# Mutating a minibinder against a Legionella protein

The target is a TIGR02444 family protein from Legionella jordanis, possibly a single domain of it.

Target sequence: MPNNILIAEMNNPFWQFSLRVYHCRQVRESCLNLQDQFHVNVNLLLLCLWLSMYVEPIEQEEFLSACHAIKNWQDYLTIPLRKLRQFLKTEISNDWLKNFYHQLLQDELISEAYQQHQLFLHFKDKQRSKPEENKQLAFCYLQWLFTDSQLDADESTLINFINILCAAFEDES

Starting minibinder: MKTIRELLEALERESAASRDPDAYASYLIALLELLADIVDDPGFKRHLRESAEIVKRAQREERRR

Modelled complex:
Amino acid sequence: MPNNILIAEMNNPFWQFSLRVYHCRQVRESCLNLQDQFHVNVNLLLLCLWLSMYVEPIEQEEFLSACHAIKNWQDYLTIPLRKLRQFLKTEISNDWLKNFYHQLLQDELISEAYQQHQLFLHFKDKQRSKPEENKQLAFCYLQWLFTDSQLDADESTLINFINILCAAFEDES
Amino acid sequence: MKTIRELLEALERESAASRDPDAYASYLIALLELLADIVDDPGFKRHLRESAEIVKRAQREERRR
């Protein structure tokens, strides 16, 4: 359903990468666990992997500039929309409000697509011609993300996330 | 004029009580309209306003019952 929405912000390699890896249940669960435990933006988690595979190595300042560029959108649009949707999910009733769950989910999904589009535009001119797994670079990007967000995750947690996504990507290739 | 934080807090209180869907709908509409007002992107602004209007229409219909 979400991949059938026709907006321009979904027509890019980063969005397609995200859809591809998110077909794997283990990837979805791992992303949700990190989001719940650390309040980290899943789009930035996915960005770290996409950059490591598809984009020439970038500098820390450039990486953080992209992360900061979507922070207000995350805080003032996506998170509020997610909370609205979650309120409807947890309300158990036959009342008329339940009918709007999918509408709010669609709005939340659109807000995610706008974030990914902005992140893609940040790096579109630096794409590699051929994707290549680079777990060491992915780990570096994740460390930059977590350090900048003042989040303290064990290295094994980040490594496990990388392994899950890389395995899912290879299976879908 | 309520802030995003104040509207979210009101929604949390109403959800916990689960007793007045009309009040919840009013806060939902207000938040969607506020989000639409602060968004610069015309396409997303339109999507949010459509969502608010759908809830408004349904709320009016429920009030007529």

All structures here were computed, and every verdict on binding comes from a prediction about the interface rather than a measurement.

## Contacts across the binder

Trial 1 introduced E12W and P21M into the starting binder, the initial working design. E12, in helix 1, lay against target F87, while P21, in helix 2, grazed target D95, W96 and L97. The variant scored far below the working design. It could not be placed reliably on the target, leaving no contacts to show which mutation was responsible.

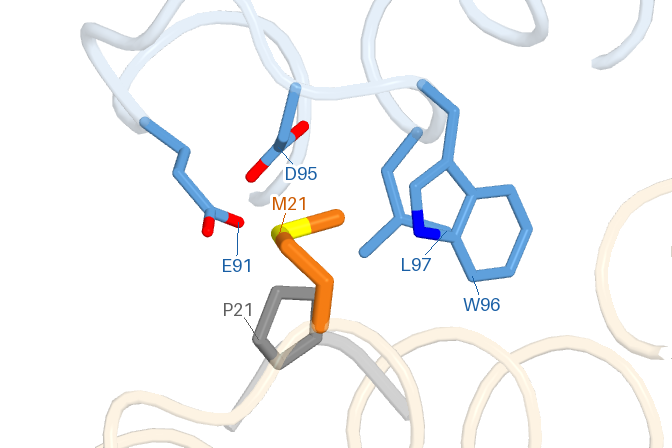
P21M near target D95, W96 and L97, overlaid on the earlier pose, with the old side chain gray, the new one orange and target residues blue. Only one of the repeated predictions is pictured each time, with dashes for its possible hydrogen bonds; the description keeps to bonds found in a majority of the models.

Trial 2 paired L35F with G43A. L35, in helix 2, rested on target L77, P80 and L81, whereas G43, in helix 3, had no consistent partner. Predicted binding was weaker. F35 added target L84 and A43 brushed target L6, but binder L32 and L48 lost target L104 and L81, respectively. The ring may have crowded its neighbors, though neither mutation was tested alone.

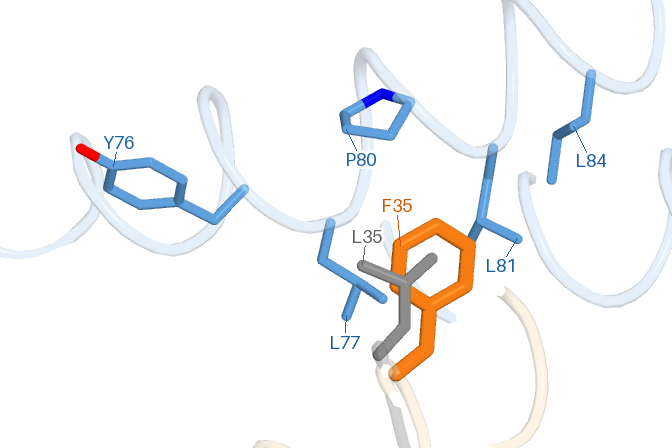
L35F beside target L77, P80, L81 and L84.

Trial 3 combined D41T, in the loop before helix 3, with S51F, within that helix. D41 had touched and hydrogen-bonded to target Y114, and S51 had hydrogen-bonded to target Q103 and D107. The modelled interface deteriorated sharply, and no dependable pose emerged. Phenylalanine cannot replace serine's hydrogen bonds and needs much more room, a plausible cause, although D41T may have contributed.

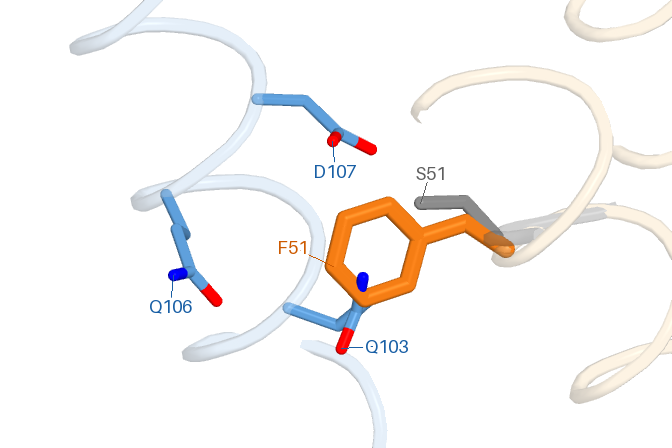
S51F near target Q103 and D107, overlaid on the earlier pose.

Trial 4 made A25F and D41Q. A25, in helix 2, touched target W96, and D41 had its hydrogen bond to target Y114. This variant scored above the working design and replaced it. F25 stayed against W96, while Q41 gave up the hydrogen bond and lay against both W73 and Y114 of the target.

Elsewhere, binder S15 gained a hydrogen bond to target E91, and binder L32 and I38 reached target F100 and Y76, respectively. Binder Y24 and L31 lost contacts. Larger side chains may have covered the target's aromatic rings better, but the credit belongs to the pair.

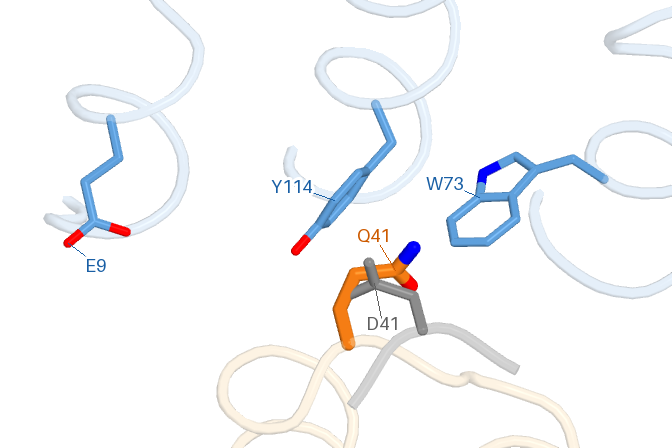
D41Q beside target W73 and Y114.

## Helix 1 and target F87

Trial 5 tested L11I, at a position that now made only glancing contact with target L84 and F87. The modelled interface improved, and the variant became the working design. I11 packed against both residues, although two hydrogen bonds disappeared, from binder S15 to target E91 and from binder H47 to target N4. Isoleucine branches closer to the backbone than leucine, and that shape probably suited this nonpolar patch.

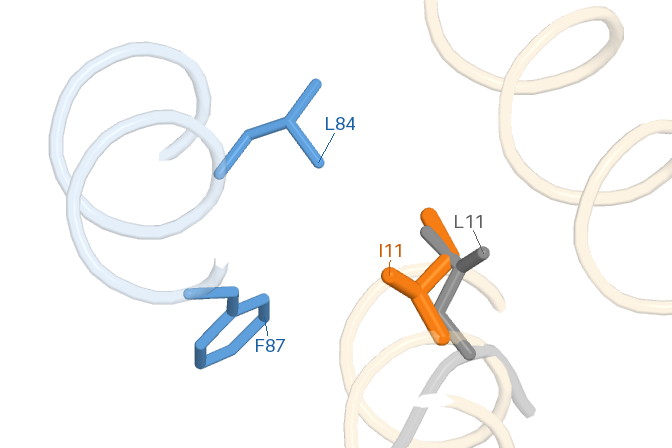
L11I beside target L84 and F87.

Trial 6 applied the same exchange one turn earlier with L8I, where leucine touched target P80 and K83. Predicted binding was essentially unchanged, so L8 stayed. I8 kept both partners and added target F87, and binder H47 regained its bond to target N4. Extra contacts evidently did not guarantee a gain.

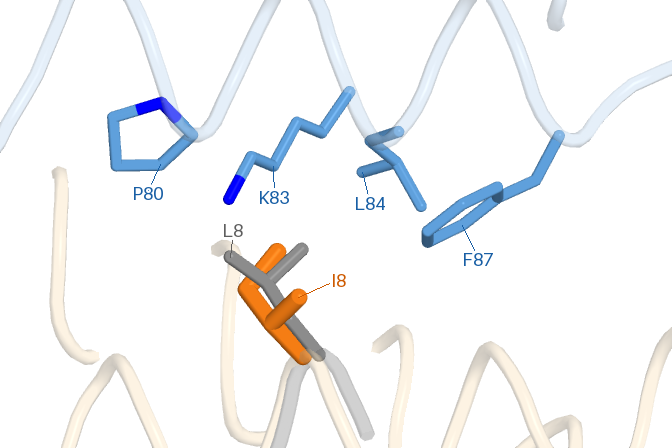
L8I beside target P80, K83 and F87.

## The loop and helix 3 near target W73

In trial 7, F44M replaced a helix 3 ring that sat against target W73, D107, I110 and S111. The variant scored about level with the working design and was not adopted. M44 retained all four partners and added target L77, which binder L48 also reached. Flexible, nonpolar methionine seemed able to fill the space without being aromatic.

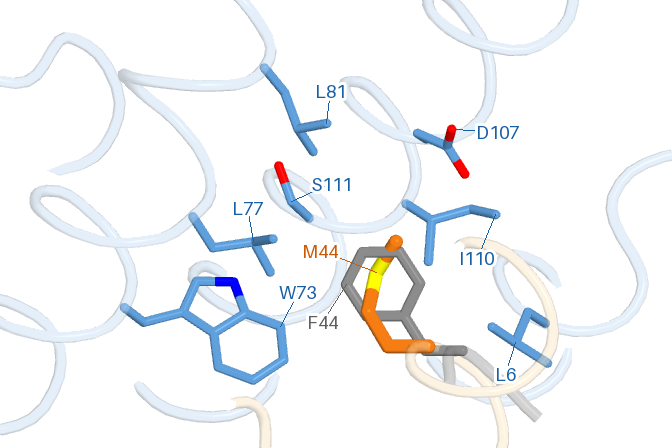
F44M among target W73, L77, D107, I110 and S111.

Trial 8 returned to the loop with Q41H, where glutamine lay against target W73 and Y114. The modelled interface neither improved nor deteriorated appreciably, and Q41 remained. H41 held on to Y114 but traded W73 for target M10, suggesting that this position could use either set of neighbors.

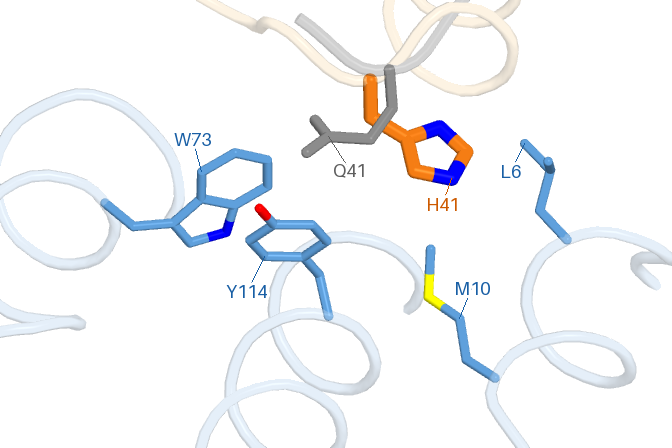
Q41H near target M10, W73 and Y114.

Trial 9 joined F44L with I54R, both in helix 3. F44 contacted target W73, D107, I110 and S111, and I54 contacted target F100 and Q103. Predicted binding was much weaker, with no trustworthy pose. Leucine might have filled its site less well than phenylalanine or the longer methionine, or arginine's charge might have been unwelcome beside F100.

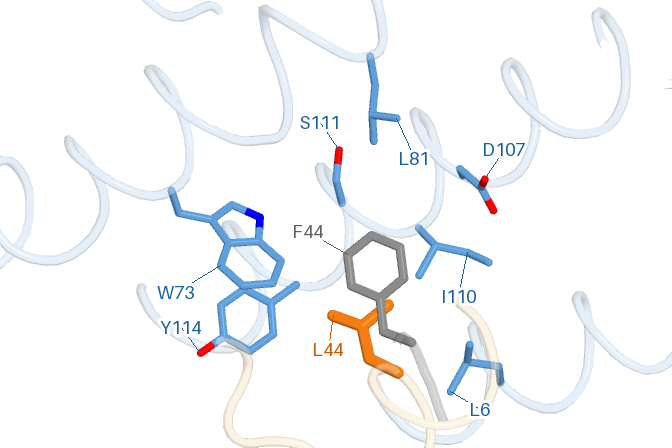
F44L among target W73, D107, I110 and S111.

## Helices 1 and 2 around target P80 and L84

Trial 10 placed two aromatic residues in helix 2 through L32Y and L35F. L32 had rested on target L84 and F100, and L35 on target L77, P80 and L81. The result fell far below the working design, and its position on the target was uncertain. F35 had been compatible with a defined pose in trial 2, so the tyrosine or the combined bulk may have been the larger problem.

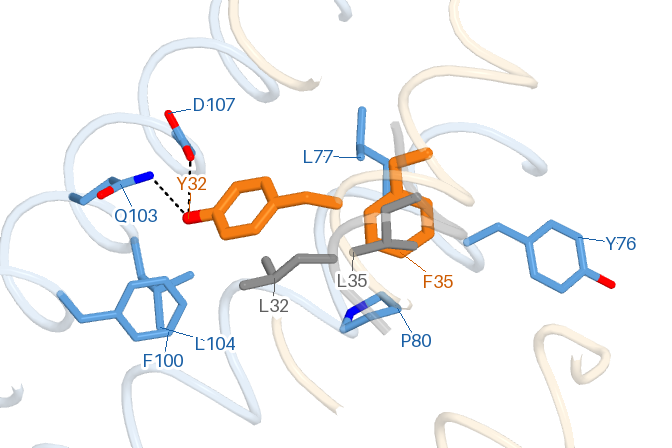
L32Y and L35F near target L77, P80, F100 and L104.

Trial 11 shortened a helix 1 side chain with I4V, where isoleucine touched target Y76 and P80. Predicted binding hardly moved, and I4 was retained. V4 kept only P80, while binder L35 lost that residue and binder H47 regained its bond to target N4. A smaller nonpolar group appeared sufficient here.

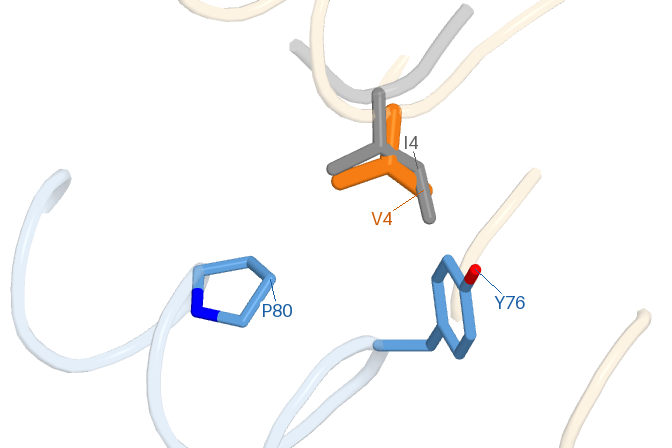
I4V near target Y76 and P80.

Trial 12 brought in two asparagines, L35N and Q41N. The leucine had covered target L77, P80 and L81, and the glutamine target W73 and Y114. The modelled interface deteriorated greatly, and the binder shifted. N35 hydrogen-bonded to the backbone of target Y76 and kept only L77 of its former partners, while N41 touched just target M10. Binder I4 and L8 both slipped off P80. A polar amide was probably a poor cover for that nonpolar patch, though Q41N could share the blame.

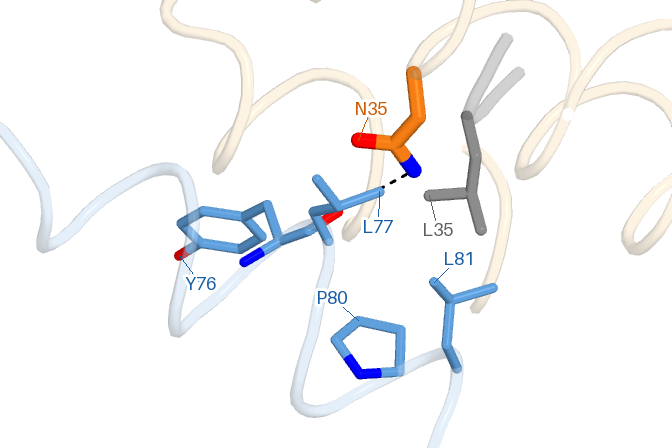
L35N near target Y76, L77, P80 and L81.

Trial 13 made the single mutation L32N, at the leucine lying against target L84 and F100. Predicted binding became far weaker. The binder adopted a different pose, in which N32 merely skimmed target D107. Asparagine is close to leucine in size, so the loss of a hydrophobic surface was the likely cause.

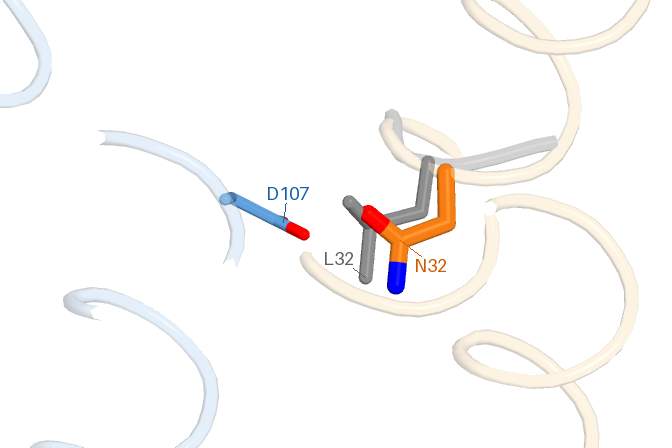
L32N near target D107, with the old binder overlaid on the new pose.

## Helix 3 and the flanking contacts

Trial 14 combined L28F and H47F. L28, in helix 2, touched target L84 and F100. H47, in helix 3, lay against target L6, Q103, Q106 and I110, and hydrogen-bonded to Q103 and D107, with a further backbone hydrogen bond involving Q103. The variant scored far below the working design and lacked a credible pose. F47 had no polar side-chain atoms for those partners, and F28 may have been too bulky, but the effects could not be separated.

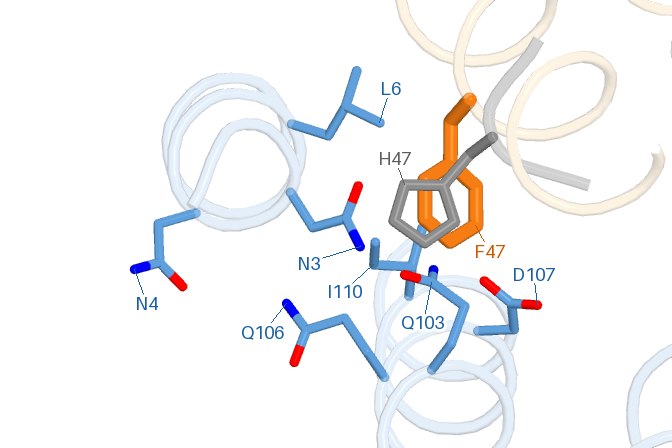
H47F among target L6, Q103, Q106, D107 and I110.

Trial 15 changed only that histidine, with H47V replacing the side chain bonded to target Q103 and D107. The modelled interface deteriorated severely, and no convincing placement was found. Like phenylalanine, valine cannot form side-chain hydrogen bonds, which suggests that histidine's polar ring mattered. Valine's shorter reach and poorer fit to a helix may have added to the loss.

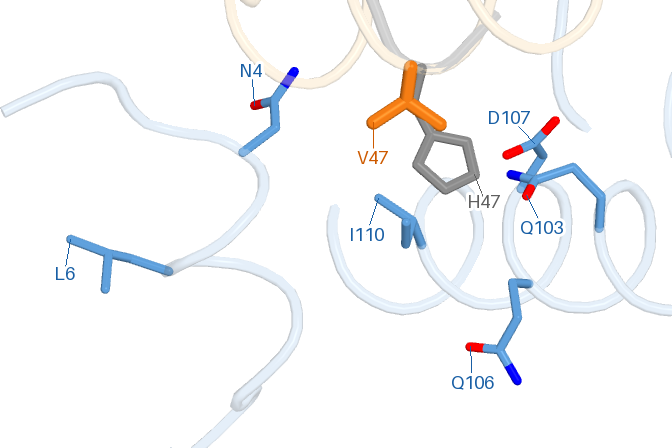
H47V near target Q103, D107 and I110.

Trial 16 put I4D into helix 1, where isoleucine met target Y76 and P80. Predicted binding was much weaker. The pose shifted and D4 found no lasting partner. Binder I11 lost target L84, binder E12 lost target F87, and the backbone hydrogen bond between binder H47 and target Q103 disappeared. Since valine had been tolerated, aspartate's charge was a likelier cause than its size.

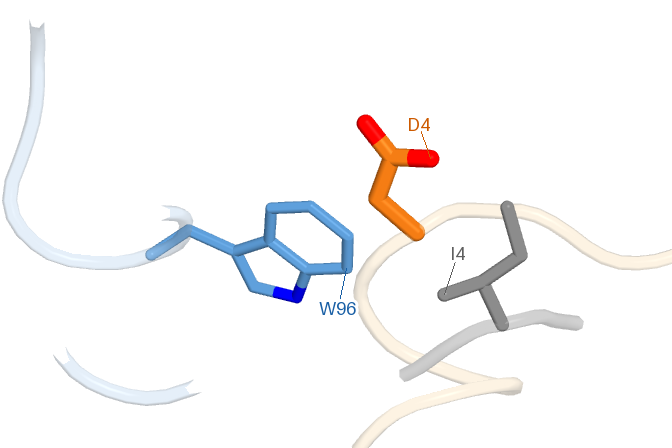
I4D with target W96 drawn and the old binder overlaid on the new pose.

Trial 17 paired the reversion I11L with S51A. I11 had packed against target L84 and F87, and S51 had hydrogen-bonded to target Q103 and D107. This variant scored well below the working design, by a large margin, with no reliable pose. It differed from the successful trial 4 design only by S51A, so the reversion alone could not explain the collapse. Together with trial 3, this pointed to a need for the serine hydroxyl.

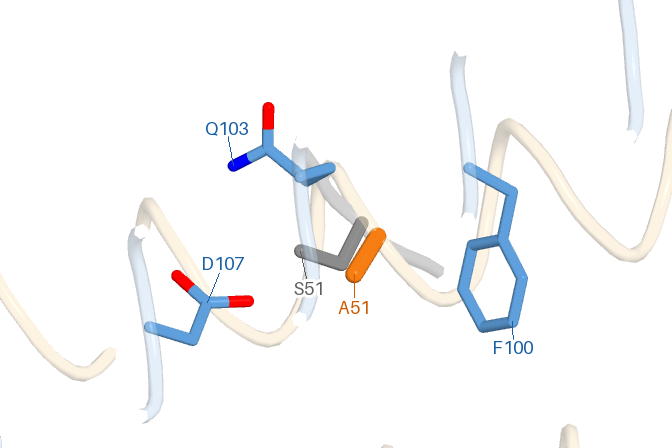
S51A near target F100, Q103 and D107.

Trial 18 tested I38K with F44W. I38, at the end of helix 2, touched target Y76 and L77, while F44 sat against target W73, D107, I110 and S111. The modelled interface deteriorated drastically, leaving the binding mode unresolved. Lysine brought a charge to a largely nonpolar patch, and tryptophan may have overfilled a site that accepted phenylalanine and methionine. Either could have been enough.

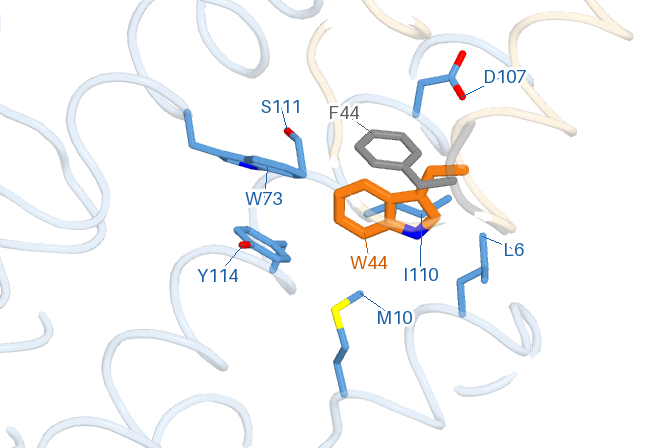
F44W among target W73, D107, I110 and S111, overlaid on the earlier pose.

Trial 19 trimmed helix 3 with L48A, removing a leucine that contacted target L81 and D107. Predicted binding was far weaker, and the binder could not be positioned with confidence. Alanine suits helices, so the likelier explanation was a cavity, either at the interface or between the binder's own helices.

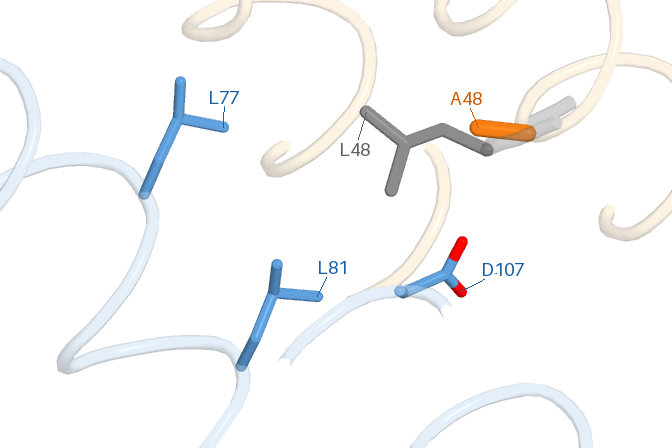
L48A near target L77, L81 and D107, overlaid on the earlier pose.

## What the predictions favor

The best design came from trial 5 and carried A25F, D41Q and L11I. It scored far above the starting binder, and its interface was predicted with confidence.

Final sequence: MKTIRELLEAIERESAASRDPDAYFSYLIALLELLADIVDQPGFKRHLRESAEIVKRAQREERRR

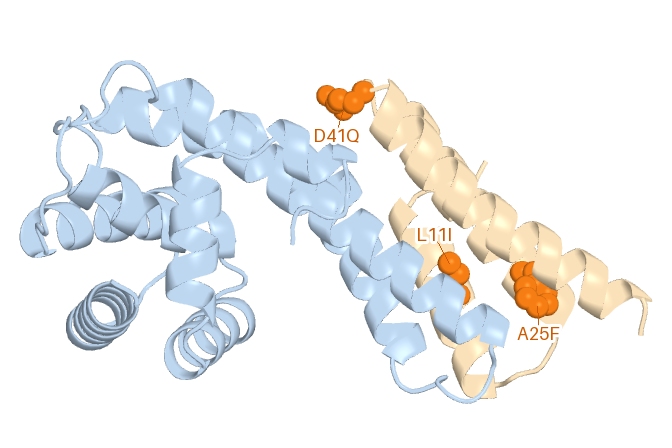
The final complex, with the target pale blue, the binder pale orange and the side chains that differ from the start as orange spheres.

The predictions favored nonpolar cover along the target surface from Y76 to F87. On the binder, that meant isoleucine or valine at position 4, leucine or isoleucine at 8, and isoleucine over leucine at 11. Leucines at 32 and 48 appeared essential among the residues tried. L28, L35 and I38 also belonged to the hydrophobic face, although they were only mutated in pairs. Binder F25 against target W96 and Q41 against target W73 and Y114 helped when introduced together. Histidine served equally at 41, as did methionine for phenylalanine at 44.

Target Q103 and D107 called for different chemistry, with the predictions favoring hydrogen bonds from binder H47 and S51. They argued against nonpolar replacements at those two positions, a negative charge at 4, a polar amide at 32 and a truncated side chain at 48. Less certainly, they also discouraged extra aromatic bulk at 28, 32, 35 and 44, and positive charges at 38 and 54.